The target is a DUF1064 domain-containing protein from Pseudomonas, possibly a single domain of it. The site combines a stretch of strand and loop with the face of a helix, and the binder is a helical miniprotein of 94 residues.

Target sequence: MEYQRYLNLKLMLRAGEITDLQRQVPYELTAGGIHICTYVADFVYKKQDVTVVEDVKGFRTPEYRLKRRLMRDILGIEILETGRVRKPKKASP

Starting binder: SEEERKRRQALEVLRILLDAFAGEEEEEEEIYEELYRKAERNPHVFLRIMKRLLFDRDVSREEFERLIEGYSEEDRRDARIAYEVYKRYRRRRQ

Every structure and outcome here is computed, with effects judged by comparing predicted interfaces rather than by experiment. Each mutant is built on, and compared with, the best design so far, called the parent. Mutations are always in the binder.

Would a mutant with Asp19→Glu, Arg48→Gln, Phe55→Leu and Asp78→Ile be a stronger or a weaker candidate for binding? Asp19 grazes the target's Arg69, Arg48 rests on its Ile34, and Phe55 lies against its Ile36, Cys37, Glu63, Leu66 and Lys67. Asp78 has no lasting contact.

Result: Much weaker, by prediction. No reliable complex emerges. Losing the ring that spans the target's strand and helix is a plausible cause, but the mutations cannot be separated.

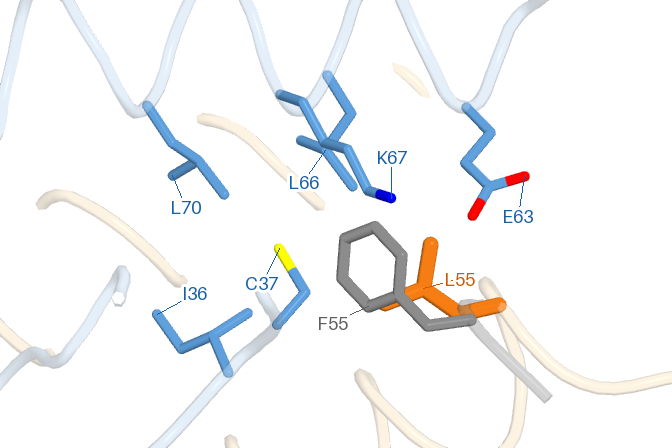
Phe55→Leu near the target's Ile36, Cys37 and Leu66, with the old side chain gray, the new one orange and target residues blue. The close-ups each come from a single predicted structure, whose polar contacts are dashed; a bond that most other predictions lack is treated as absent in the text.

What's the likely effect of Leu47→Gly with Phe55→Trp? Leu47 sits on the target's Ile34 and Ile36, beside the patch that Phe55 covers.

Result: Likely a large loss in predicted binding, with no dependable pose. Glycine removes nonpolar surface and can loosen a helix, while tryptophan may be too bulky. Either could be responsible.

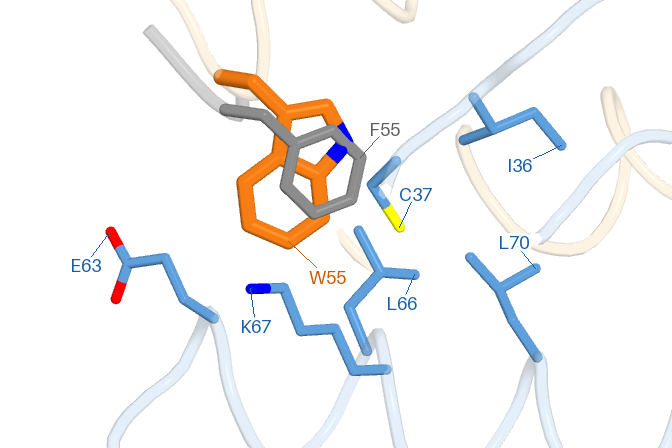
Phe55→Trp beside the target's Ile36, Cys37 and Leu66.

Would a mutant with Ala10→Val and Phe55→Arg be expected to bind less well than the parent? Ala10 just reaches the target's Gly32, and Phe55 contacts both nonpolar residues and the charged Glu63 and Lys67.

Result: Yes, far weaker binding is predicted, and the binder's placement is uncertain. Arginine may bring charge into a spot that prefers a nonpolar group, though valine's share is unknown.

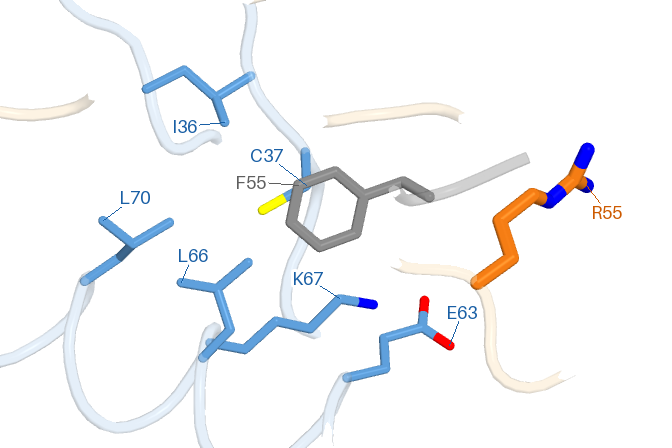
Phe55→Arg near the target's Ile36, Glu63, Leu66 and Lys67.

Does Lys51→Ala help or hurt? In the binder's third helix, Lys51 lies along the target's Ile34, His35 and Ile36 and hydrogen-bonds to the His35 backbone.

Result: It helps predicted binding, and this mutant becomes the parent. Ala51 touches only Ile36, but the binder's His44 now packs against the target's Gly32, and Leu47 against its Ala31. A small, helix-friendly side chain may let the helix settle against the strand, outweighing the lost hydrogen bond.

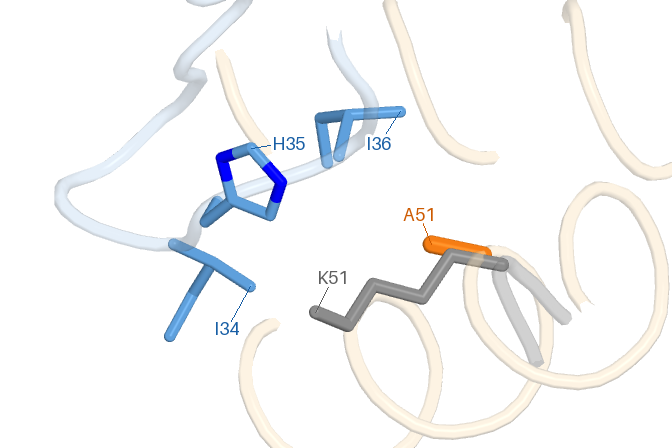
Lys51→Ala beside the target's Ile34, His35 and Ile36.

If the parent acquires Leu17→Glu, which direction would predicted binding move? Leu17, in the first helix, meets the target's Leu66.

Result: Sharply downward, most likely. The model finds no convincing arrangement, probably because burying a carboxylate against leucine costs it water without supplying a polar partner.

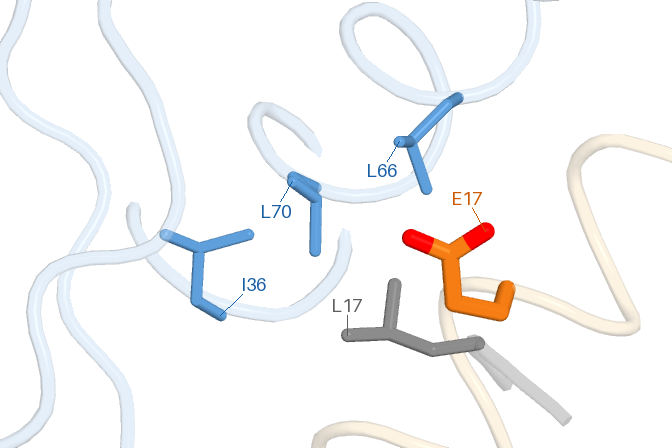
Leu17→Glu near the target's Ile36, Leu66 and Leu70.

Would Gln9→Asn, Ala10→Ile, Ile16→Met and Phe55→Ser make a stronger or a weaker candidate? Gln9 touches the target's Ala31 and hydrogen-bonds to its Gly32 backbone, which Ala10 skims. Ile16 lies on the target's Arg69, Leu70 and Asp73, and Phe55's patch now includes Leu70.

Result: Far weaker, the prediction suggests, with no settled pose. Serine would leave much of Phe55's patch uncovered, so the outcome says little about the accompanying mutations.

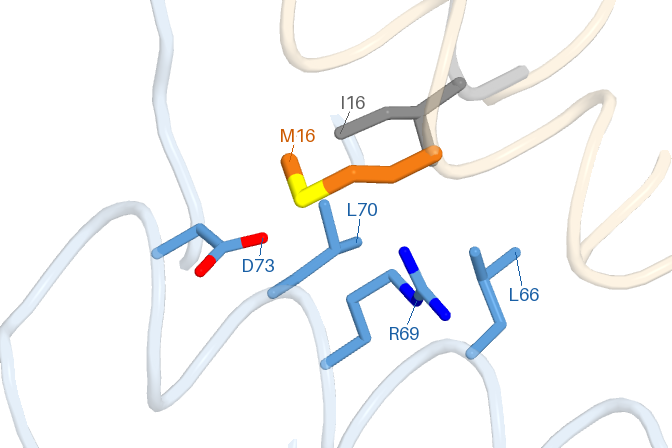
Ile16→Met beside the target's Arg69, Leu70 and Asp73.

What's the likely effect of Leu47→Phe? Leu47 currently nestles against the target's Ala31, Ile34 and Ile36.

Result: Likely a large loss in modelled binding, and no trustworthy complex forms. Both side chains are nonpolar, so the trouble is presumably the ring's size or shape.

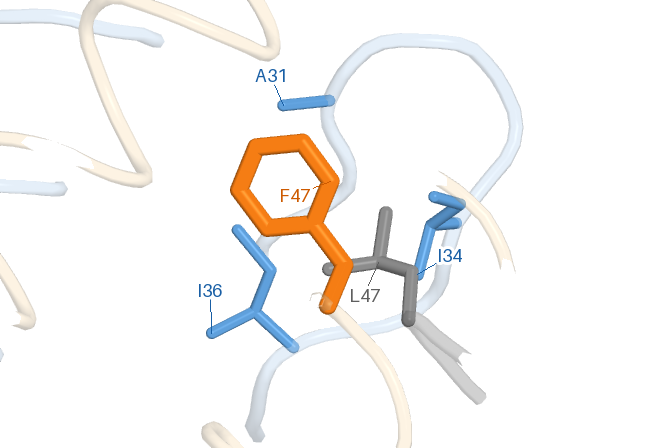
Leu47→Phe beside the target's Ala31, Ile34 and Ile36.

Would weaker binding be predicted for Lys6→Gln, Leu17→Val, Leu47→Tyr and Leu54→Phe together? Lys6 contacts the target's Gly32, and Leu47 its Ala31, Ile34 and Ile36. Leu17 packs against the target's Leu66, which Leu54 only brushes.

Result: Yes, much weaker binding is expected, without a reliable pose. This fits poor tolerance for a ring at position 47, although the other mutations may contribute.

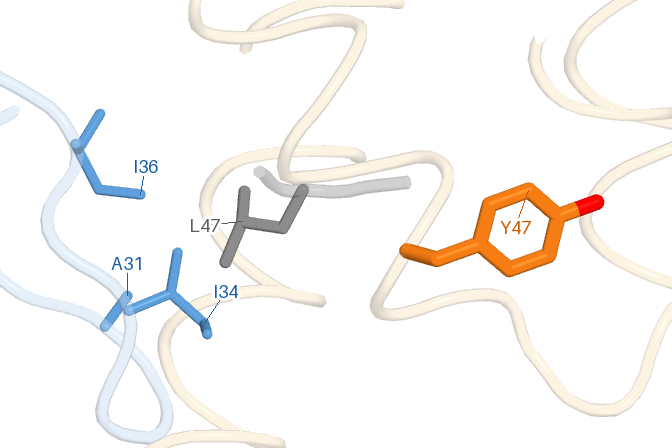
Leu47→Tyr, overlaid on the parent's pose, beside the target's Ala31, Ile34 and Ile36.

Does Lys6→Ser with Gln9→Phe help or hurt? Both original residues meet the target's Gly32, Lys6 by packing and Gln9 by a backbone hydrogen bond. Gln9 also touches the target's Ala31.

Result: The pair hurts predicted binding badly and leaves the pose unresolved. Phenylalanine's side chain cannot make that bond and serine is short, so the hold on the loop may slip.

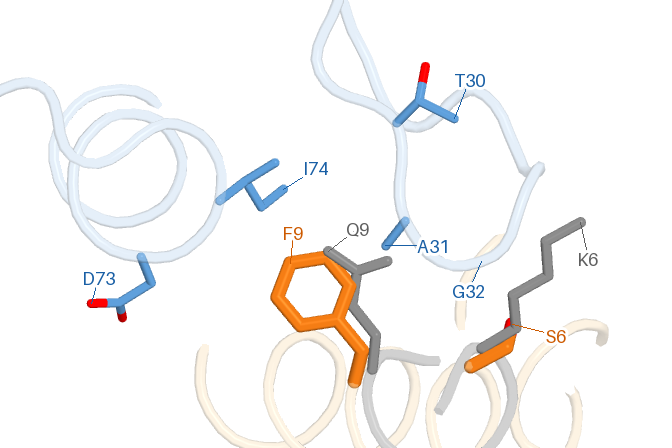
Gln9→Phe and Lys6→Ser near the target's Ala31, Gly32 and Ile74.

If the parent acquires Leu47→Ile, which way would computed binding move? This exchanges the leucine on the target's Ala31, Ile34 and Ile36 for its isomer.

Result: Steeply downward, most likely. Ile47 keeps Ile34 and Ile36 but loses Ala31, a small difference that hardly explains so large a drop. With the other substitutions here, it suggests that leucine's exact shape matters.

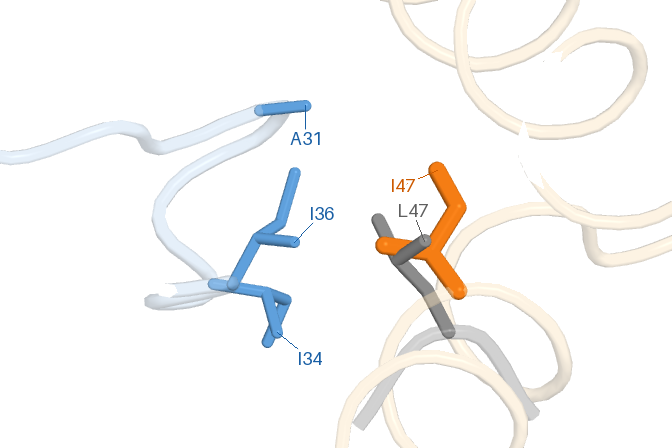
Leu47→Ile beside the target's Ala31, Ile34 and Ile36.

Would the Phe55→Met mutant be a stronger or a weaker candidate? Phe55 reaches from the target's Ile36 and Cys37 across to its Glu63, Leu66, Lys67 and Leu70.

Result: Much weaker, in the model. Met55 retains only Cys37, and the binder's Ala20 leaves the target's Leu66. A new salt bridge from the binder's Asp19 to the target's Arg69 does not compensate. Phenylalanine seems to fill this space as no replacement tried does.

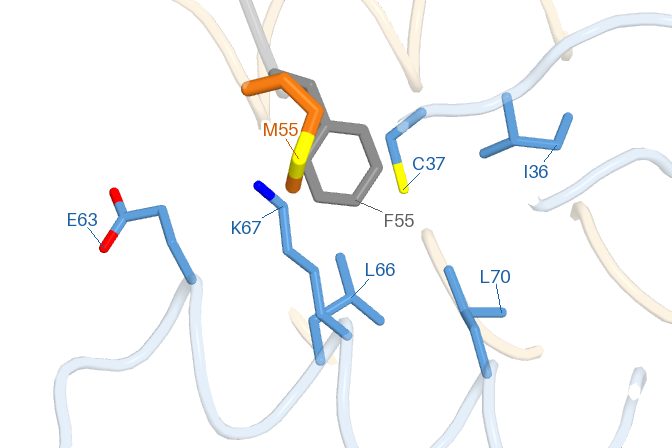
Phe55→Met near the target's Ile36, Cys37, Leu66 and Leu70.

What's the likely effect of Leu17→Ile? Leu17's partner is the target's Leu66.

Result: Likely a loss in predicted binding, though milder than with glutamate. Ile17 gives up Leu66 and only grazes the target's Ile36, while Phe55 loses the target's Leu70. Branching nearer the backbone probably keeps the suitable chemistry but disturbs the fit.

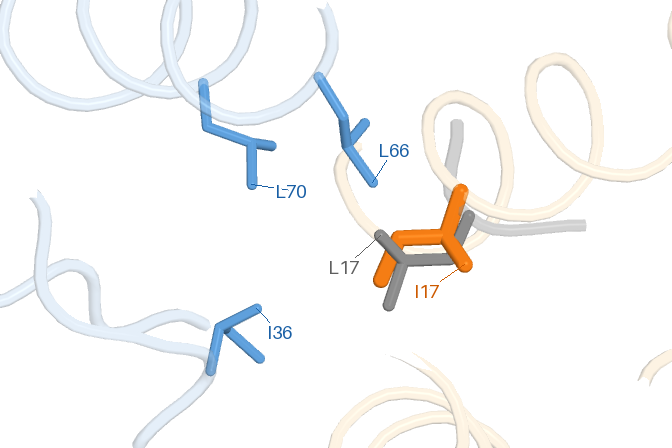
Leu17→Ile near the target's Ile36, Leu66 and Leu70.

Would a mutant with Gln9→Glu and Ala10→Ile be expected to bind less well than the parent? Gln9 touches the target's Ala31 and bonds to the backbone of its Gly32, while Ala10 barely reaches Gly32.

Result: No; better binding is predicted, and both mutations are carried forward. Glu9 keeps the hydrogen bond, and Ile10 packs against Ala31 and Gly32. The binder's His44 loses its hold on Gly32, and Leu47 leaves Ala31. Closer coverage of the loop by the first helix may explain the gain, but neither mutation can claim it alone.

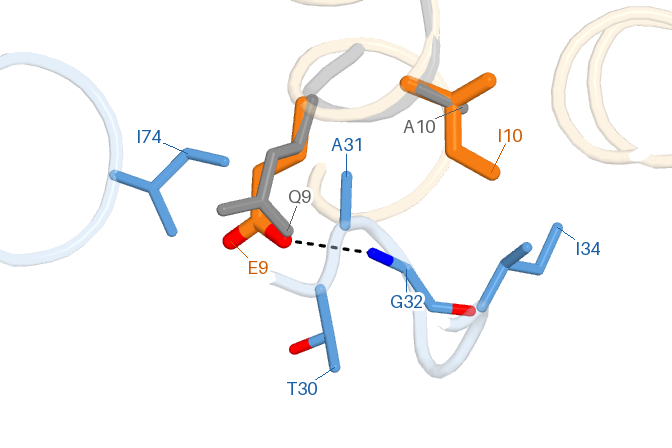
Gln9→Glu and Ala10→Ile beside the target's Ala31, Gly32 and Ile34.

Does Glu9→Phe help or hurt? Glu9 hydrogen-bonds to the target's Gly32 backbone.

Result: It hurts predicted binding. Phe9 packs against the target's Ala31 and Ile74, and Leu47 regains Ala31, but the hydrogen bond disappears. The binder's Lys6, Ile10 and Val13 also lose the target's Gly32, Ala31 and Ile36, respectively. As with the earlier Phe9 mutant, a polar tether appears more useful than a ring.

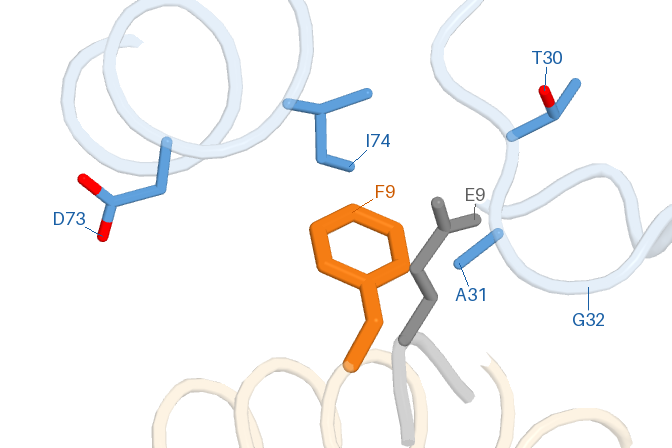
Glu9→Phe near the target's Ala31, Gly32 and Ile74.

If the parent acquires Glu12→Arg, Ile16→Met, His44→Asn and Tyr89→Arg, which direction would modelled binding move? Ile16 rests on the target's Arg69, Leu70 and Asp73, and His44 on its Ile34. Glu12 and Tyr89 make no consistent contact.

Result: Upward, most likely, and this mutant becomes the parent. Arg12 forms a salt bridge with the target's Asp73. Met16 and Asn44 keep their predecessors' partners, Arg89 stays unengaged, and Ile10 loses the target's Ala31. Reversing the charge near Asp73 is an attractive explanation, though it is not tested alone.

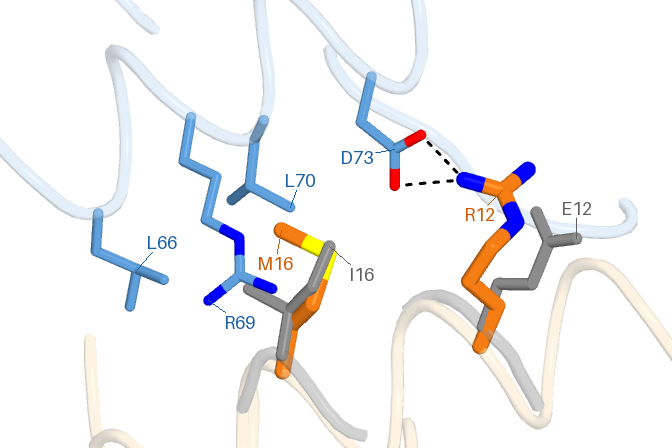
Ile16→Met and Glu12→Arg beside the target's Arg69, Leu70 and Asp73.

Would Glu9→Met, Met16→Leu, Ala20→Val and Arg48→Gln make a stronger or a weaker candidate? On the target, Glu9 now touches Ala31 and bonds to Gly32, Met16 covers Arg69, Leu70 and Asp73, Ala20 meets Leu66, and Arg48 meets Ile34.

Result: Far weaker, as modelled. Met9 trades the loop for the target's Ile74, Leu16 exchanges Asp73 for Leu66, and Val20 and Gln48 keep the same partners. Despite new packing by Arg12 and Leu47, the binder's Val13, Asn44 and Phe55 lose the target's Ile36, Ile34 and Leu70, respectively. The missing Gly32 bond is again a suspect, but other mutations may share the blame.

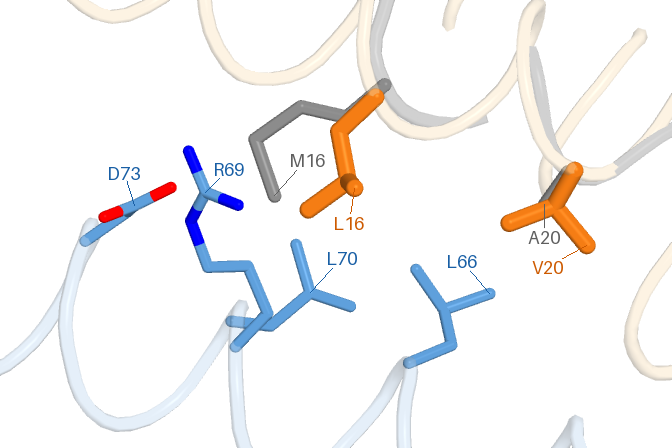
Met16→Leu and Ala20→Val near the target's Leu66, Arg69, Leu70 and Asp73.

The best design overall carries Gln9→Glu, Ala10→Ile, Glu12→Arg, Ile16→Met, His44→Asn, Lys51→Ala and Tyr89→Arg. It has a confidently modelled interface and is predicted to bind far better than the starting binder.

Final binder: SEEERKRREILRVLRMLLDAFAGEEEEEEEIYEELYRKAERNPNVFLRIMARLLFDRDVSREEFERLIEGYSEEDRRDARIAYEVYKRRRRRRQ

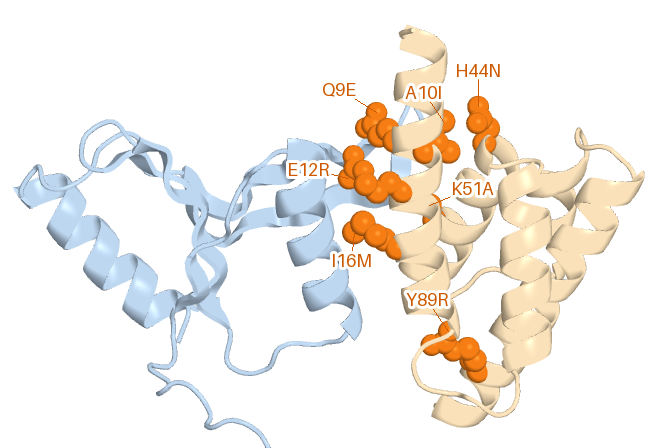
The final complex, with the target pale blue, the binder pale orange and side chains that differ from the start as orange spheres.

For this target, the predictions favor closely fitted nonpolar side chains over its Ile34, Ile36, Leu66 and Leu70. In the binder, that means phenylalanine at 55, leucine at 17 and 47, and a small alanine at 51, with Val13 and Met16 extending the packing. At the edges, they favor a hydrogen-bonding residue at 9 for the target's Gly32 backbone. Isoleucine at 10 and an arginine at 12 facing the target's Asp73 are also favored, though only in combination with other mutations. The predictions argue against charge at 17, rings at 9 or 47, and even conservative replacements for Leu17, Leu47 or Phe55.